A protein-protein interface has to satisfy two kinds of chemistry at once. Nonpolar side chains gain by burying against each other, while polar groups and exposed backbone need hydrogen-bonding partners. The target here is the universal stress protein from Xanthomonadales bacterium, and its binding site presents both demands side by side. The binder is a minibinder of 85 residues. The structures and the binding outcomes below all come from computer predictions of the interface; nothing has been measured.

Target sequence: MSSTIIVGIDGSEGGQRALDYAITAAGHAGEKLLIVSVIPHSPHAFMSLRDMETNEGWRKQQTEHAENDVLAPARARAEAAKVTTETHVAFGNPAEVMSKMAGDTGASRVVVGRRGQSQLKAMVFGSVSGSLAQICPVPVVVVP

Starting binder sequence: SMSNIIIIEGNIDGKIVVLEIEQISDDKIKAKVALDGKEIPVESAQISKDGNSITLKVFGEEVIVPENDLAGSMKKLYKVIIENQ

Predicted complex (target, then binder):
Amino acid sequence: MSSTIIVGIDGSEGGQRALDYAITAAGHAGEKLLIVSVIPHSPHAFMSLRDMETNEGWRKQQTEHAENDVLAPARARAEAAKVTTETHVAFGNPAEVMSKMAGDTGASRVVVGRRGQSQLKAMVFGSVSGSLAQICPVPVVVVP
Amino acid sequence: SMSNIIIIEGNIDGKIVVLEIEQISDDKIKAKVALDGKEIPVESAQISKDGNSITLKVFGEEVIVPENDLAGSMKKLYKVIIENQ
Repeated sequence: MSSTIIVGIDGSEGGQRALDYAITAAGHAGEKLLIVSVIPHSPHAFMSLRDMETNEGWRKQQTEHAENDVLAPARARAEAAKVTTETHVAFGNPAEVMSKMAGDTGASRVVVGRRGQSQLKAMVFGSVSGSLAQICPVPVVVVP
Repeated sequence: SMSNIIIIEGNIDGKIVVLEIEQISDDKIKAKVALDGKEIPVESAQISKDGNSITLKVFGEEVIVPENDLAGSMKKLYKVIIENQ
């Protein structure tokens, strides 16, 4: 039974470099690859029933976009390299989600890019990679 | 990418150990180590012939970093650092 590498991607070029690293590492180590797309900022706070129905439609649309536009191409690349691969879409804080998944799966490490697309457009304190380093129970590999 | 750099971060007892590896060629690397942002001198860094591990020399001690045990390696590196600082 092999261990798991978790890689977080968001469709950016930095995410592609992180994915390439993770595929190579999984192939070398004979590990499985879990490719995760985390959609930040779930709109559940202070919701009415009507807001929950609208939010459900939004969540479905975001999930479909992540699955079709981000995860499916990533899975195809990993499978072309003969790496056993799973994909997952989650909502929430990316560092918290990936840290919990790492603990729950017993992952050997979490792989992320240094900058996502949203991070490139703003000065952001507490980037995903920095937040991960502080809370993740396993090593974090940052691919610049 | 303009360079082949990866950064490995481990949290040991609330302290962040950082290992930055730049691959210069198939058999040559440069490594930087930091503990909570303070750079730690690295005396030597060598990649194994199969490319699956790195050997660092820090405070006269060798720390082997195999690709498949980053967690143990970061703990060992941390221990070497705190016992010599």

On the target, a strand running through Val140, Val141, Val142 and Val143 offers both nonpolar side chains and backbone. Two prolines, Pro139 and Pro144, flank it, and nearby helices contribute Tyr21, Ala25, His28, Ala133 and Gln134. Arg109 adds a positive charge.

The starting binder laid its first strand along this surface. Its Ile7 and Glu9 made backbone hydrogen bonds to the target's Val142 and Val140, Ile6 packed against Tyr21, and the side chain of Asn11 hydrogen-bonded to the backbone of Gln134. From the binder's helix, Leu70 and Ala71 reached Pro139. In each round, changes were made to the baseline, the best design so far, and were kept only if the prediction improved.

## Round 1: I8V + L70Q

I8V trimmed a strand residue that only grazed the target's Pro139, Val140 and Val141. L70Q replaced a helix leucine that packed on the target's Arg109 and Pro139. The interface with the target after I8V + L70Q was plausibly much less stable, so the baseline stayed. No dependable pose emerged, leaving no new contacts to read. Glutamine's polar end may have suited Pro139 poorly, but the pair was not separated.

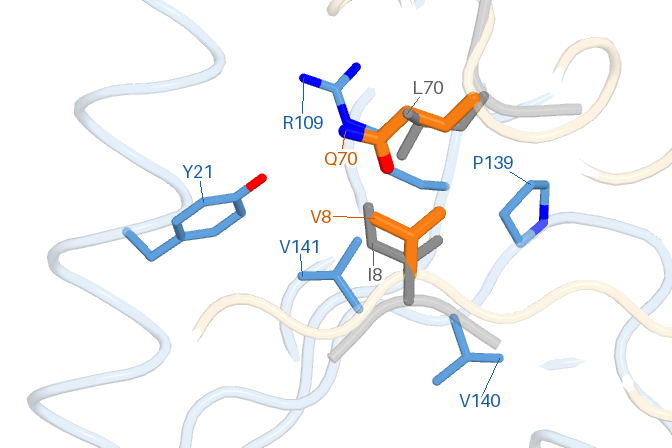
I8V + L70Q laid onto the earlier design's pose, near target residues Tyr21, Arg109, Pro139, Val140 and Val141 (old side chains gray, new ones orange, target blue). Dashes in these pictures mark polar contacts in a single prediction; a bond that most other predictions lack is treated as absent in the text.

## Round 2: I5F + I6Q

Both changes fell on the first strand. Ile5 sat at the margin, near the target's Pro144, while Ile6 packed on the ring of Tyr21. Predicted affinity following I5F + I6Q turned out far lower, and the baseline was retained. Again the model gave no reliable pose. One possible reason is that glutamine gave up nonpolar surface that isoleucine had offered to Tyr21.

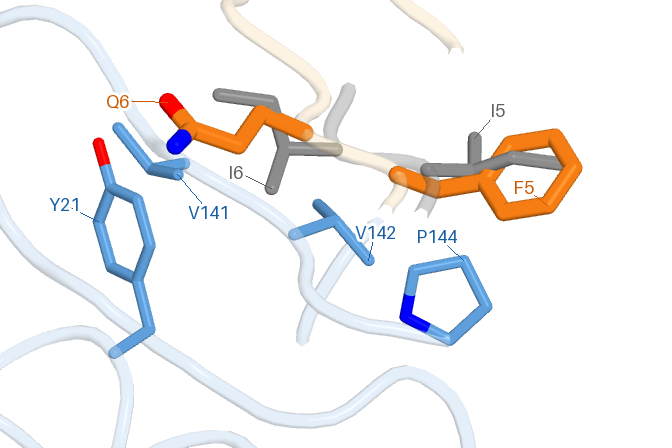
I5F + I6Q laid onto the earlier design's pose, near target residues Tyr21, Val141, Val142 and Pro144.

## Round 3: I7V + L70F

Ile7, in the strand, held a backbone hydrogen bond with the target's Val142; valine is a slightly smaller side chain there. Leu70 packed on Arg109 and Pro139, and phenylalanine is bulkier and aromatic. Relative to the baseline, I7V + L70F probably bound much worse and was dropped. Without a trustworthy pose, the contacts cannot say which change mattered, though the added bulk at 70 may have been hard to fit.

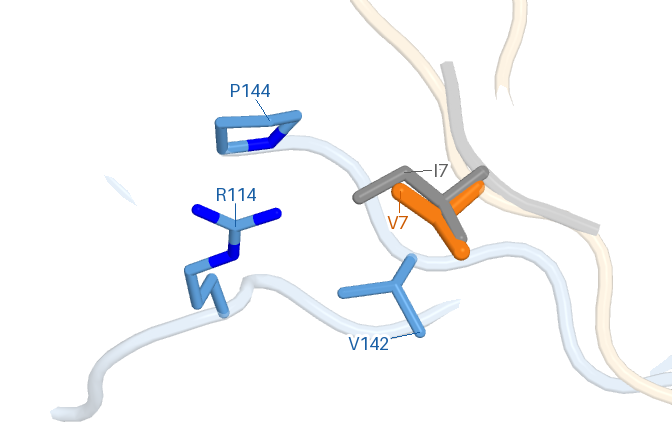
I7V, near target residues Arg114, Val142 and Pro144.

## Round 4: E67D

Glu67 lies in a binder loop, at the edge of contact with the target's Ala25, His28 and Arg109. E67D kept the negative charge but shortened the side chain by one carbon. Predicted scoring placed E67D far below the baseline, which was left unchanged. No pose could be relied on. Since the charge was the same, the shorter reach is the likeliest culprit.

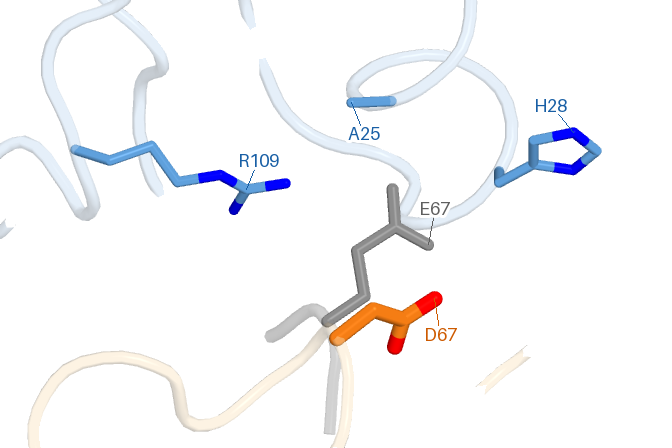
E67D, near target residues Ala25, His28 and Arg109.

## Round 5: E9L

Glu9, in the middle of the first strand, packed on the target's Ala133 and shared a backbone hydrogen bond with Val140. E9L exchanged its charged side chain for a nonpolar one. Introducing E9L gave a large predicted improvement in binding, and the variant became the new baseline. Leu9 kept the backbone bond and packed on Phe125, Ala133, Val140 and Val142, while Asn11 gained a hydrogen bond to the backbone of Ala133. The likely reason is that leucine suits these nonpolar neighbors better than a carboxylate does.

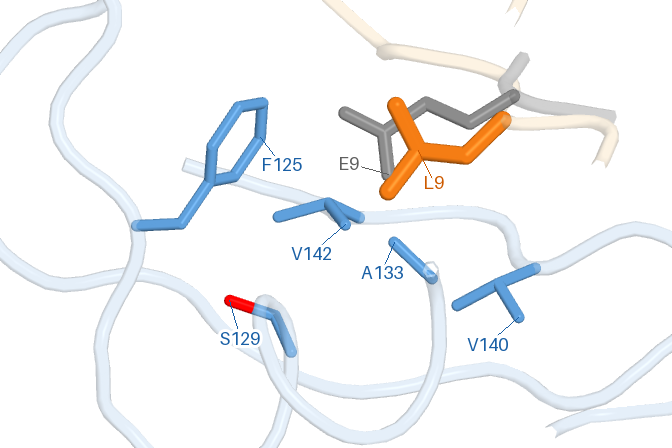
E9L, near target residues Phe125, Ser129, Ala133, Val140 and Val142.

## Round 6: L9R

L9R put a long, positively charged side chain where Leu9 now packed among Phe125, Ala133, Val140 and Val142 of the target. Following L9R, the binder was predicted to bind the target far more weakly, so Leu9 stayed in the baseline. The pose was too uncertain to list contacts. Placing a charge among nonpolar neighbors is a plausible cause, and it fits the earlier gain from removing Glu9.

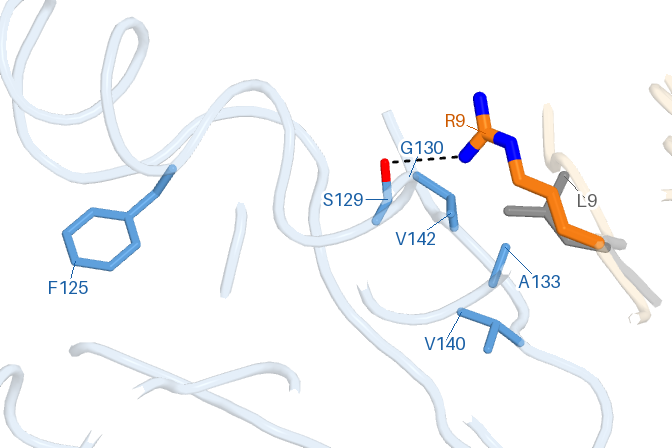
L9R, near target residues Phe125, Ser129, Gly130, Ala133, Val140 and Val142.

## Round 7: S1N

Ser1 sits in the loop at the start of the binder and made no steady contact with the target. S1N swapped one small polar residue for another, somewhat larger. The interface with the target after S1N was plausibly about as stable as before, and the baseline did not move. Asn1 also found no steady partner, which would explain the lack of effect.

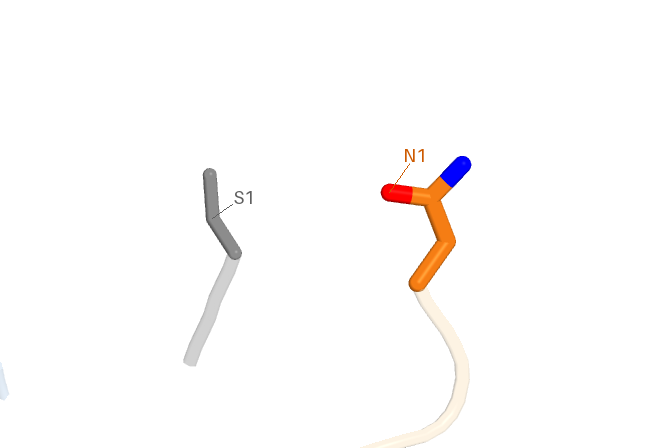
S1N, with the old binder laid onto the new pose; no target residue is close enough to be drawn.

## Round 8: I5E + L70P

In the current baseline, Ile5 packed on the target's Pro144, and Leu70 on Arg109 and Pro139. I5E brought in a negative charge; L70P put a proline in the helix. Predicted affinity following I5E + L70P turned out far lower, and neither change was kept. Both new residues still packed on the same target residues, so the contacts do not account for the loss. Proline is generally disfavored within a helix, which may have contributed.

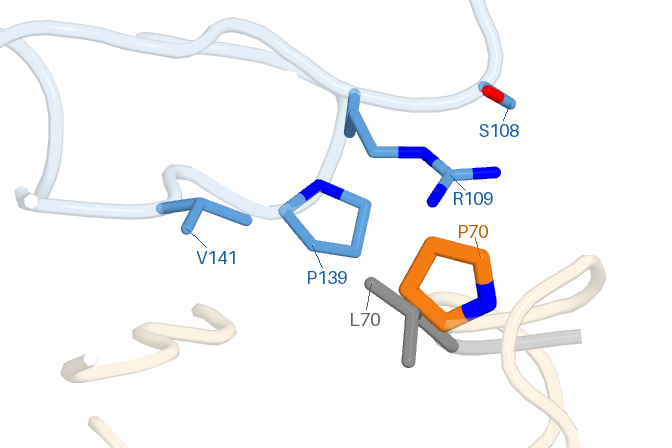
L70P, near target residues Ser108, Arg109, Pro139 and Val141.

## Round 9: I5T + L9M

I5T made the residue beside Pro144 smaller and more polar. L9M replaced Leu9, which packed on Phe125, Ala133, Val140 and Val142, with another nonpolar side chain. Relative to the baseline, I5T + L9M probably bound about the same, so the baseline remained. Thr5 still packed on Pro144. Met9 kept its backbone bond with Val140 and packed on Ser129, Ala133 and Val140. Methionine's nonpolar character probably let it stand in for leucine, although an offsetting effect from I5T cannot be excluded.

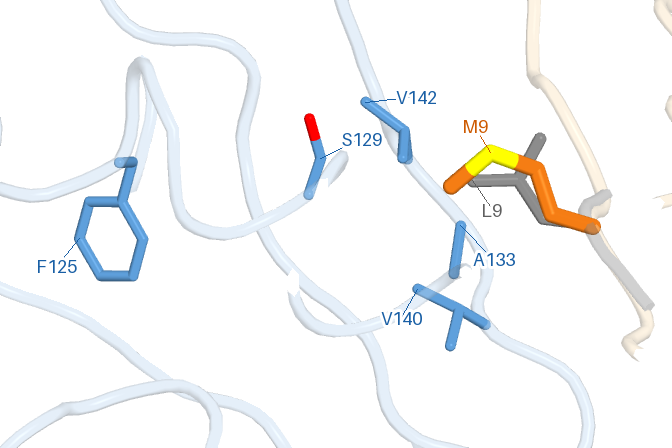
L9M, near target residues Phe125, Ser129, Ala133, Val140 and Val142.

## Round 10: N11F + E67H

The side chain of Asn11 hydrogen-bonded to the backbone of the target's Ala133 and Gln134. Glu67 hydrogen-bonded to His28, packed on it, and made a backbone hydrogen bond to Arg109. N11F removed a polar group; E67H removed a negative charge. Predicted scoring placed the pair far below the baseline, which stood. Phe11 merely packed on Gln134, while His67 shifted to Ala25 and Ala29 and kept its backbone bond to Arg109. The loss of hydrogen bonds by Asn11 is one plausible reason, but the two changes cannot be untangled here.

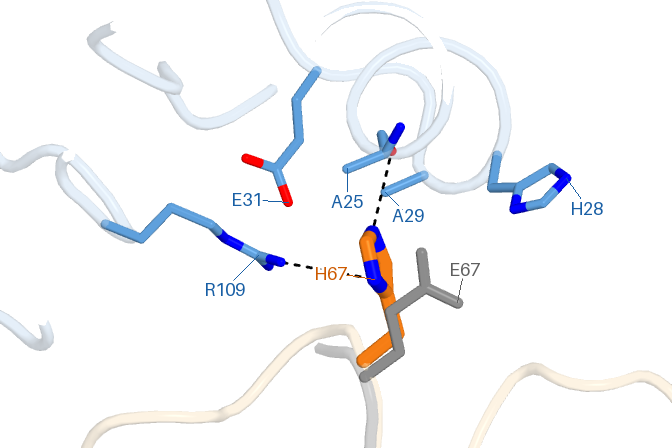
E67H, near target residues Ala25, His28, Ala29, Glu31 and Arg109.

## Round 11: N11S

N11S tested the asparagine position alone, replacing the side chain that bonded to the backbone of Ala133 and Gln134 with a shorter polar one. Introducing N11S brought a predicted decline in binding, and Asn11 was retained. Ser11 only skimmed Ala133, Gln134 and Cys136. It could still form hydrogen bonds in principle, so its shorter reach probably cost it those partners.

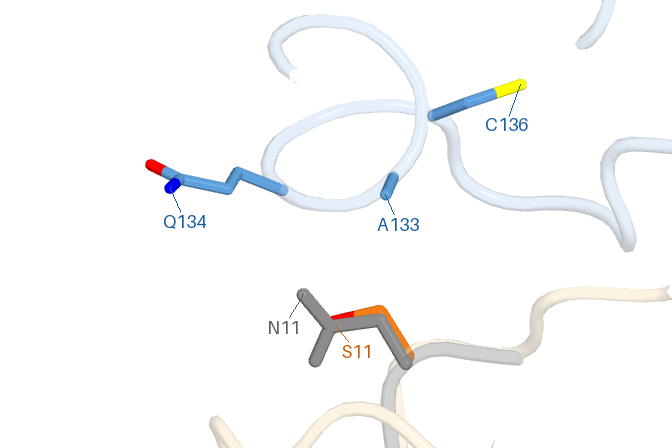
N11S, near target residues Ala133, Gln134 and Cys136.

## Round 12: G10D + N52L

Gly10, in the first strand, had no steady contact with the target, and Asn52, in a loop, hydrogen-bonded to His28. G10D added a charged side chain; N52L replaced a polar one with a nonpolar one. Following G10D + N52L, the binder was predicted to bind the target more strongly, and both changes entered the baseline. Asp10 packed on Pro139 and Leu52 on His28, while Leu9 lost its packing on Val140 and Val142. The new contact at position 10 may have helped, but the shares of the two changes are unknown.

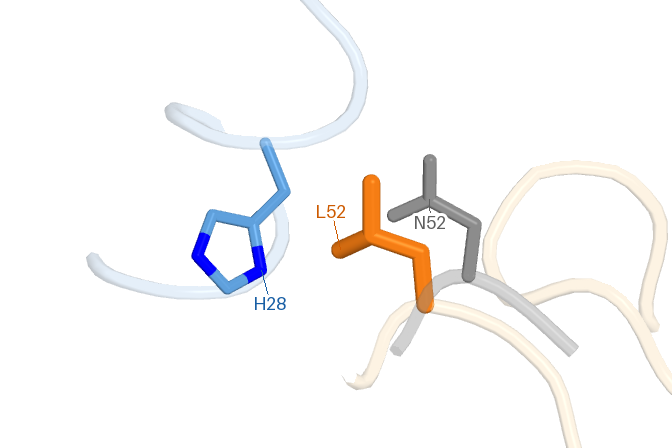
N52L, near target residue His28.

## Round 13: M2R + L70M

Met2, in the opening loop, lay at the fringe of contact with the target's Arg17, and Leu70 still packed on Arg109 and Pro139. M2R added a positive charge; L70M substituted a more flexible nonpolar side chain. The interface with the target after M2R + L70M was plausibly less stable, and the baseline held. Arg2 came only marginally near Pro144, while Met70 kept its contacts and added Val141. The contacts therefore leave the decline unexplained.

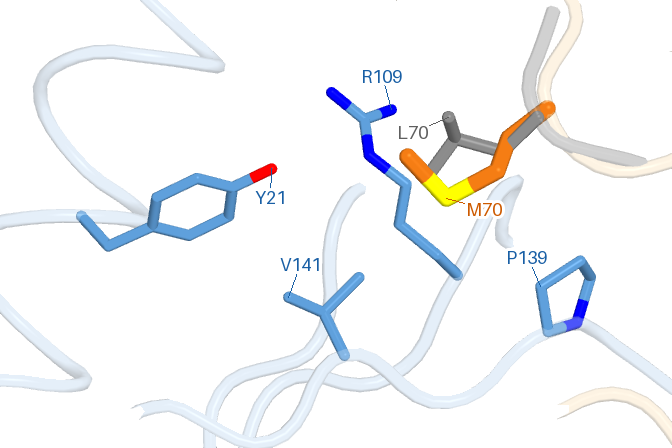
L70M, near target residues Tyr21, Arg109, Pro139 and Val141.

## Round 14: I7V + L9F

In this baseline Ile7 packed on Phe125 and shared a backbone hydrogen bond with Val142; Leu9 packed on Ala133 and was similarly bonded to Val140. I7V trimmed one side chain, and L9F enlarged the other. Predicted affinity following I7V + L9F turned out far lower, so both were discarded. The backbone bonds survived, and Phe9 packed on Ser129, Leu132, Ala133, Val140 and Val142, but Val7 lost Phe125 and Ile5 lost Pro144. Phenylalanine's bulk may have disturbed the fit despite its wider contact.

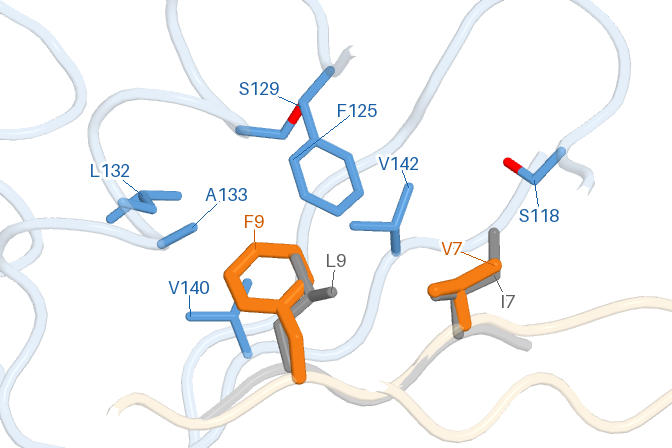
I7V + L9F, near target residues Ser118, Phe125, Ser129, Leu132, Ala133, Val140 and Val142.

## Round 15: I5F

I5F returned, this time alone, at the strand residue that packed on Pro144. Relative to the baseline, I5F probably bound about the same, and the baseline was kept. Phe5 still packed on Pro144, and Ile6 gained packing on Val141. One nonpolar side chain had replaced another beside a proline, which probably explains the small effect.

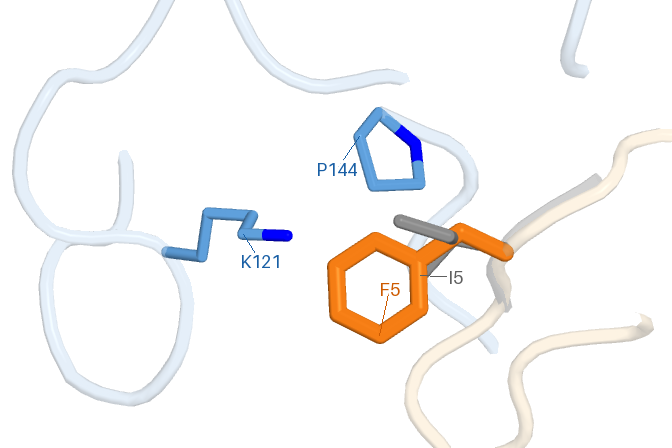
I5F, near target residues Lys121 and Pro144.

## Round 16: L70W

L70W put a large aromatic side chain at the helix position that packed on Arg109 and Pro139. Predicted scoring placed L70W far below the baseline, and Leu70 stayed. Trp70 packed on the same two target residues, so the contacts do not explain the fall. Its much greater size is a plausible cause.

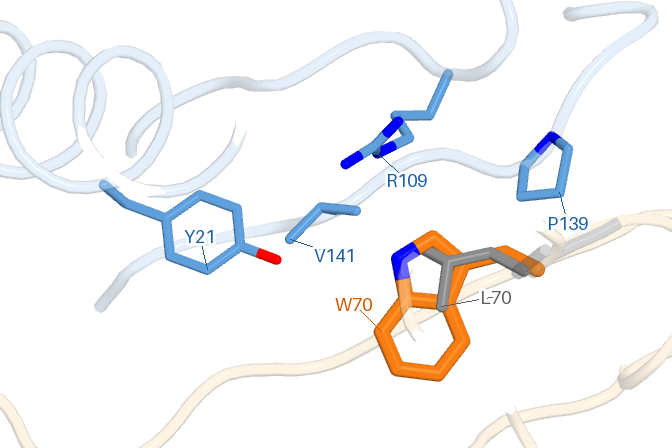
L70W, near target residues Tyr21, Arg109, Pro139 and Val141.

## Round 17: L9H + D10Y

Leu9 packed on Ala133 and held its backbone bond with Val140, while Asp10 packed on Pro139. L9H introduced a polar ring, and D10Y a larger aromatic one. Introducing L9H + D10Y produced a steep predicted decline in binding, and the baseline was unchanged. His9 kept both of leucine's contacts, Tyr10 packed on Val138 and Pro139, and Ile6 gained Val141. Histidine's polarity may have been the problem, though this round alone cannot separate it from D10Y.

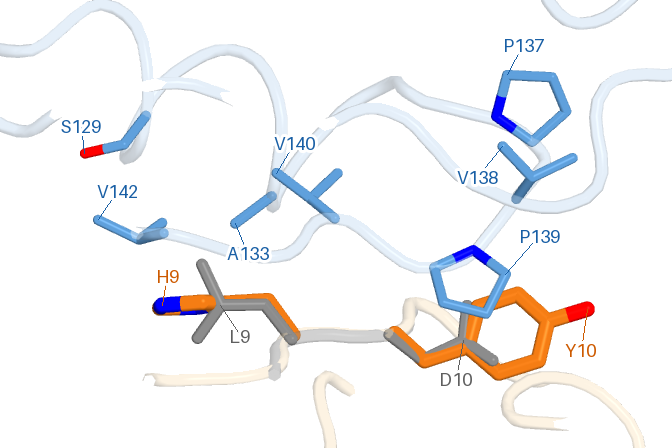
L9H + D10Y, near target residues Ser129, Ala133, Pro137, Val138, Pro139, Val140 and Val142.

## Round 18: I7V + D10Y

D10Y appeared again, now with I7V, which trimmed the residue packed on Phe125 and backbone-bonded to Val142. Following I7V + D10Y, the binder was predicted to bind the target about as strongly as before, and the baseline stood. Val7 kept the backbone bond but lost Phe125; Tyr10 packed on Val138 and Pro139, and Ile6 gained Val141. The added aromatic contact may have offset the lost packing.

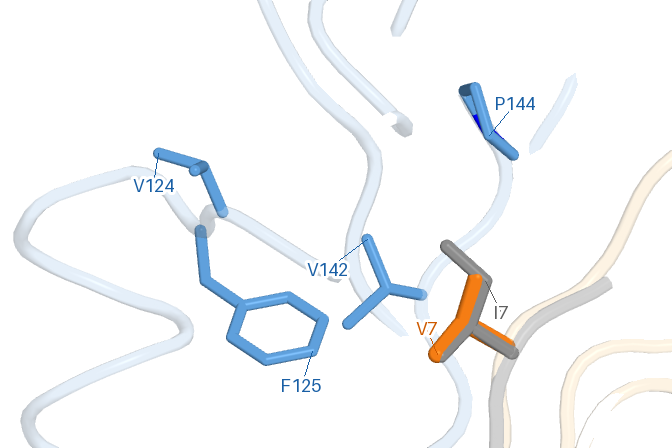
I7V, near target residues Val124, Phe125, Val142 and Pro144.

## What this target wants from a binder

The best design overall was the one from round 12, which carries E9L + G10D + N52L and is predicted to bind far better than the start.

Final binder sequence: SMSNIIIILDNIDGKIVVLEIEQISDDKIKAKVALDGKEIPVESAQISKDGLSITLKVFGEEVIVPENDLAGSMKKLYKVIIENQ

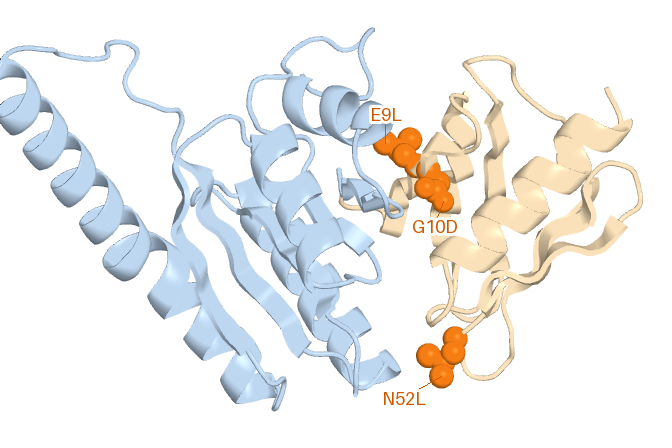
The whole final complex, with the target pale blue, the binder pale orange, and the side chains that differ from the start shown as orange spheres.

The predictions favor a binder strand that pairs through its backbone with Val140 and Val142 of the target. Position 9 is the clearest lesson. It favors a nonpolar side chain of moderate size: leucine far outscored glutamate and arginine, and methionine appeared to serve about as well. Histidine and phenylalanine each came in pairs that fared far worse. Their partner changes, D10Y and I7V, were level when combined with each other, which points suspicion at position 9 without proving it.

Position 11 favors asparagine, whose side chain reaches the target's backbone near Gln134; serine alone did worse. Position 67 favors glutamate, which can meet both His28 and Arg109, since even aspartate was predicted to be much weaker. Position 70 favors leucine against Arg109 and Pro139. Tryptophan alone fared far worse, and every other replacement tried there came in a losing pair, so keeping leucine is the cautious choice.

Other positions seem more forgiving. Phenylalanine replaced isoleucine at position 5 with little effect, and position 1 lies outside the interface. Isoleucine at position 6 is worth keeping against Tyr21, although its one replacement was never tested alone. Aspartate at 10 and leucine at 52 are favored as a pair, with their separate contributions unresolved.

The main things to avoid are charge at position 9, shortened side chains at 11 and 67, and excess bulk at 70. More contact was not a reliable guide: several variants kept or widened their packing and were still predicted to bind worse.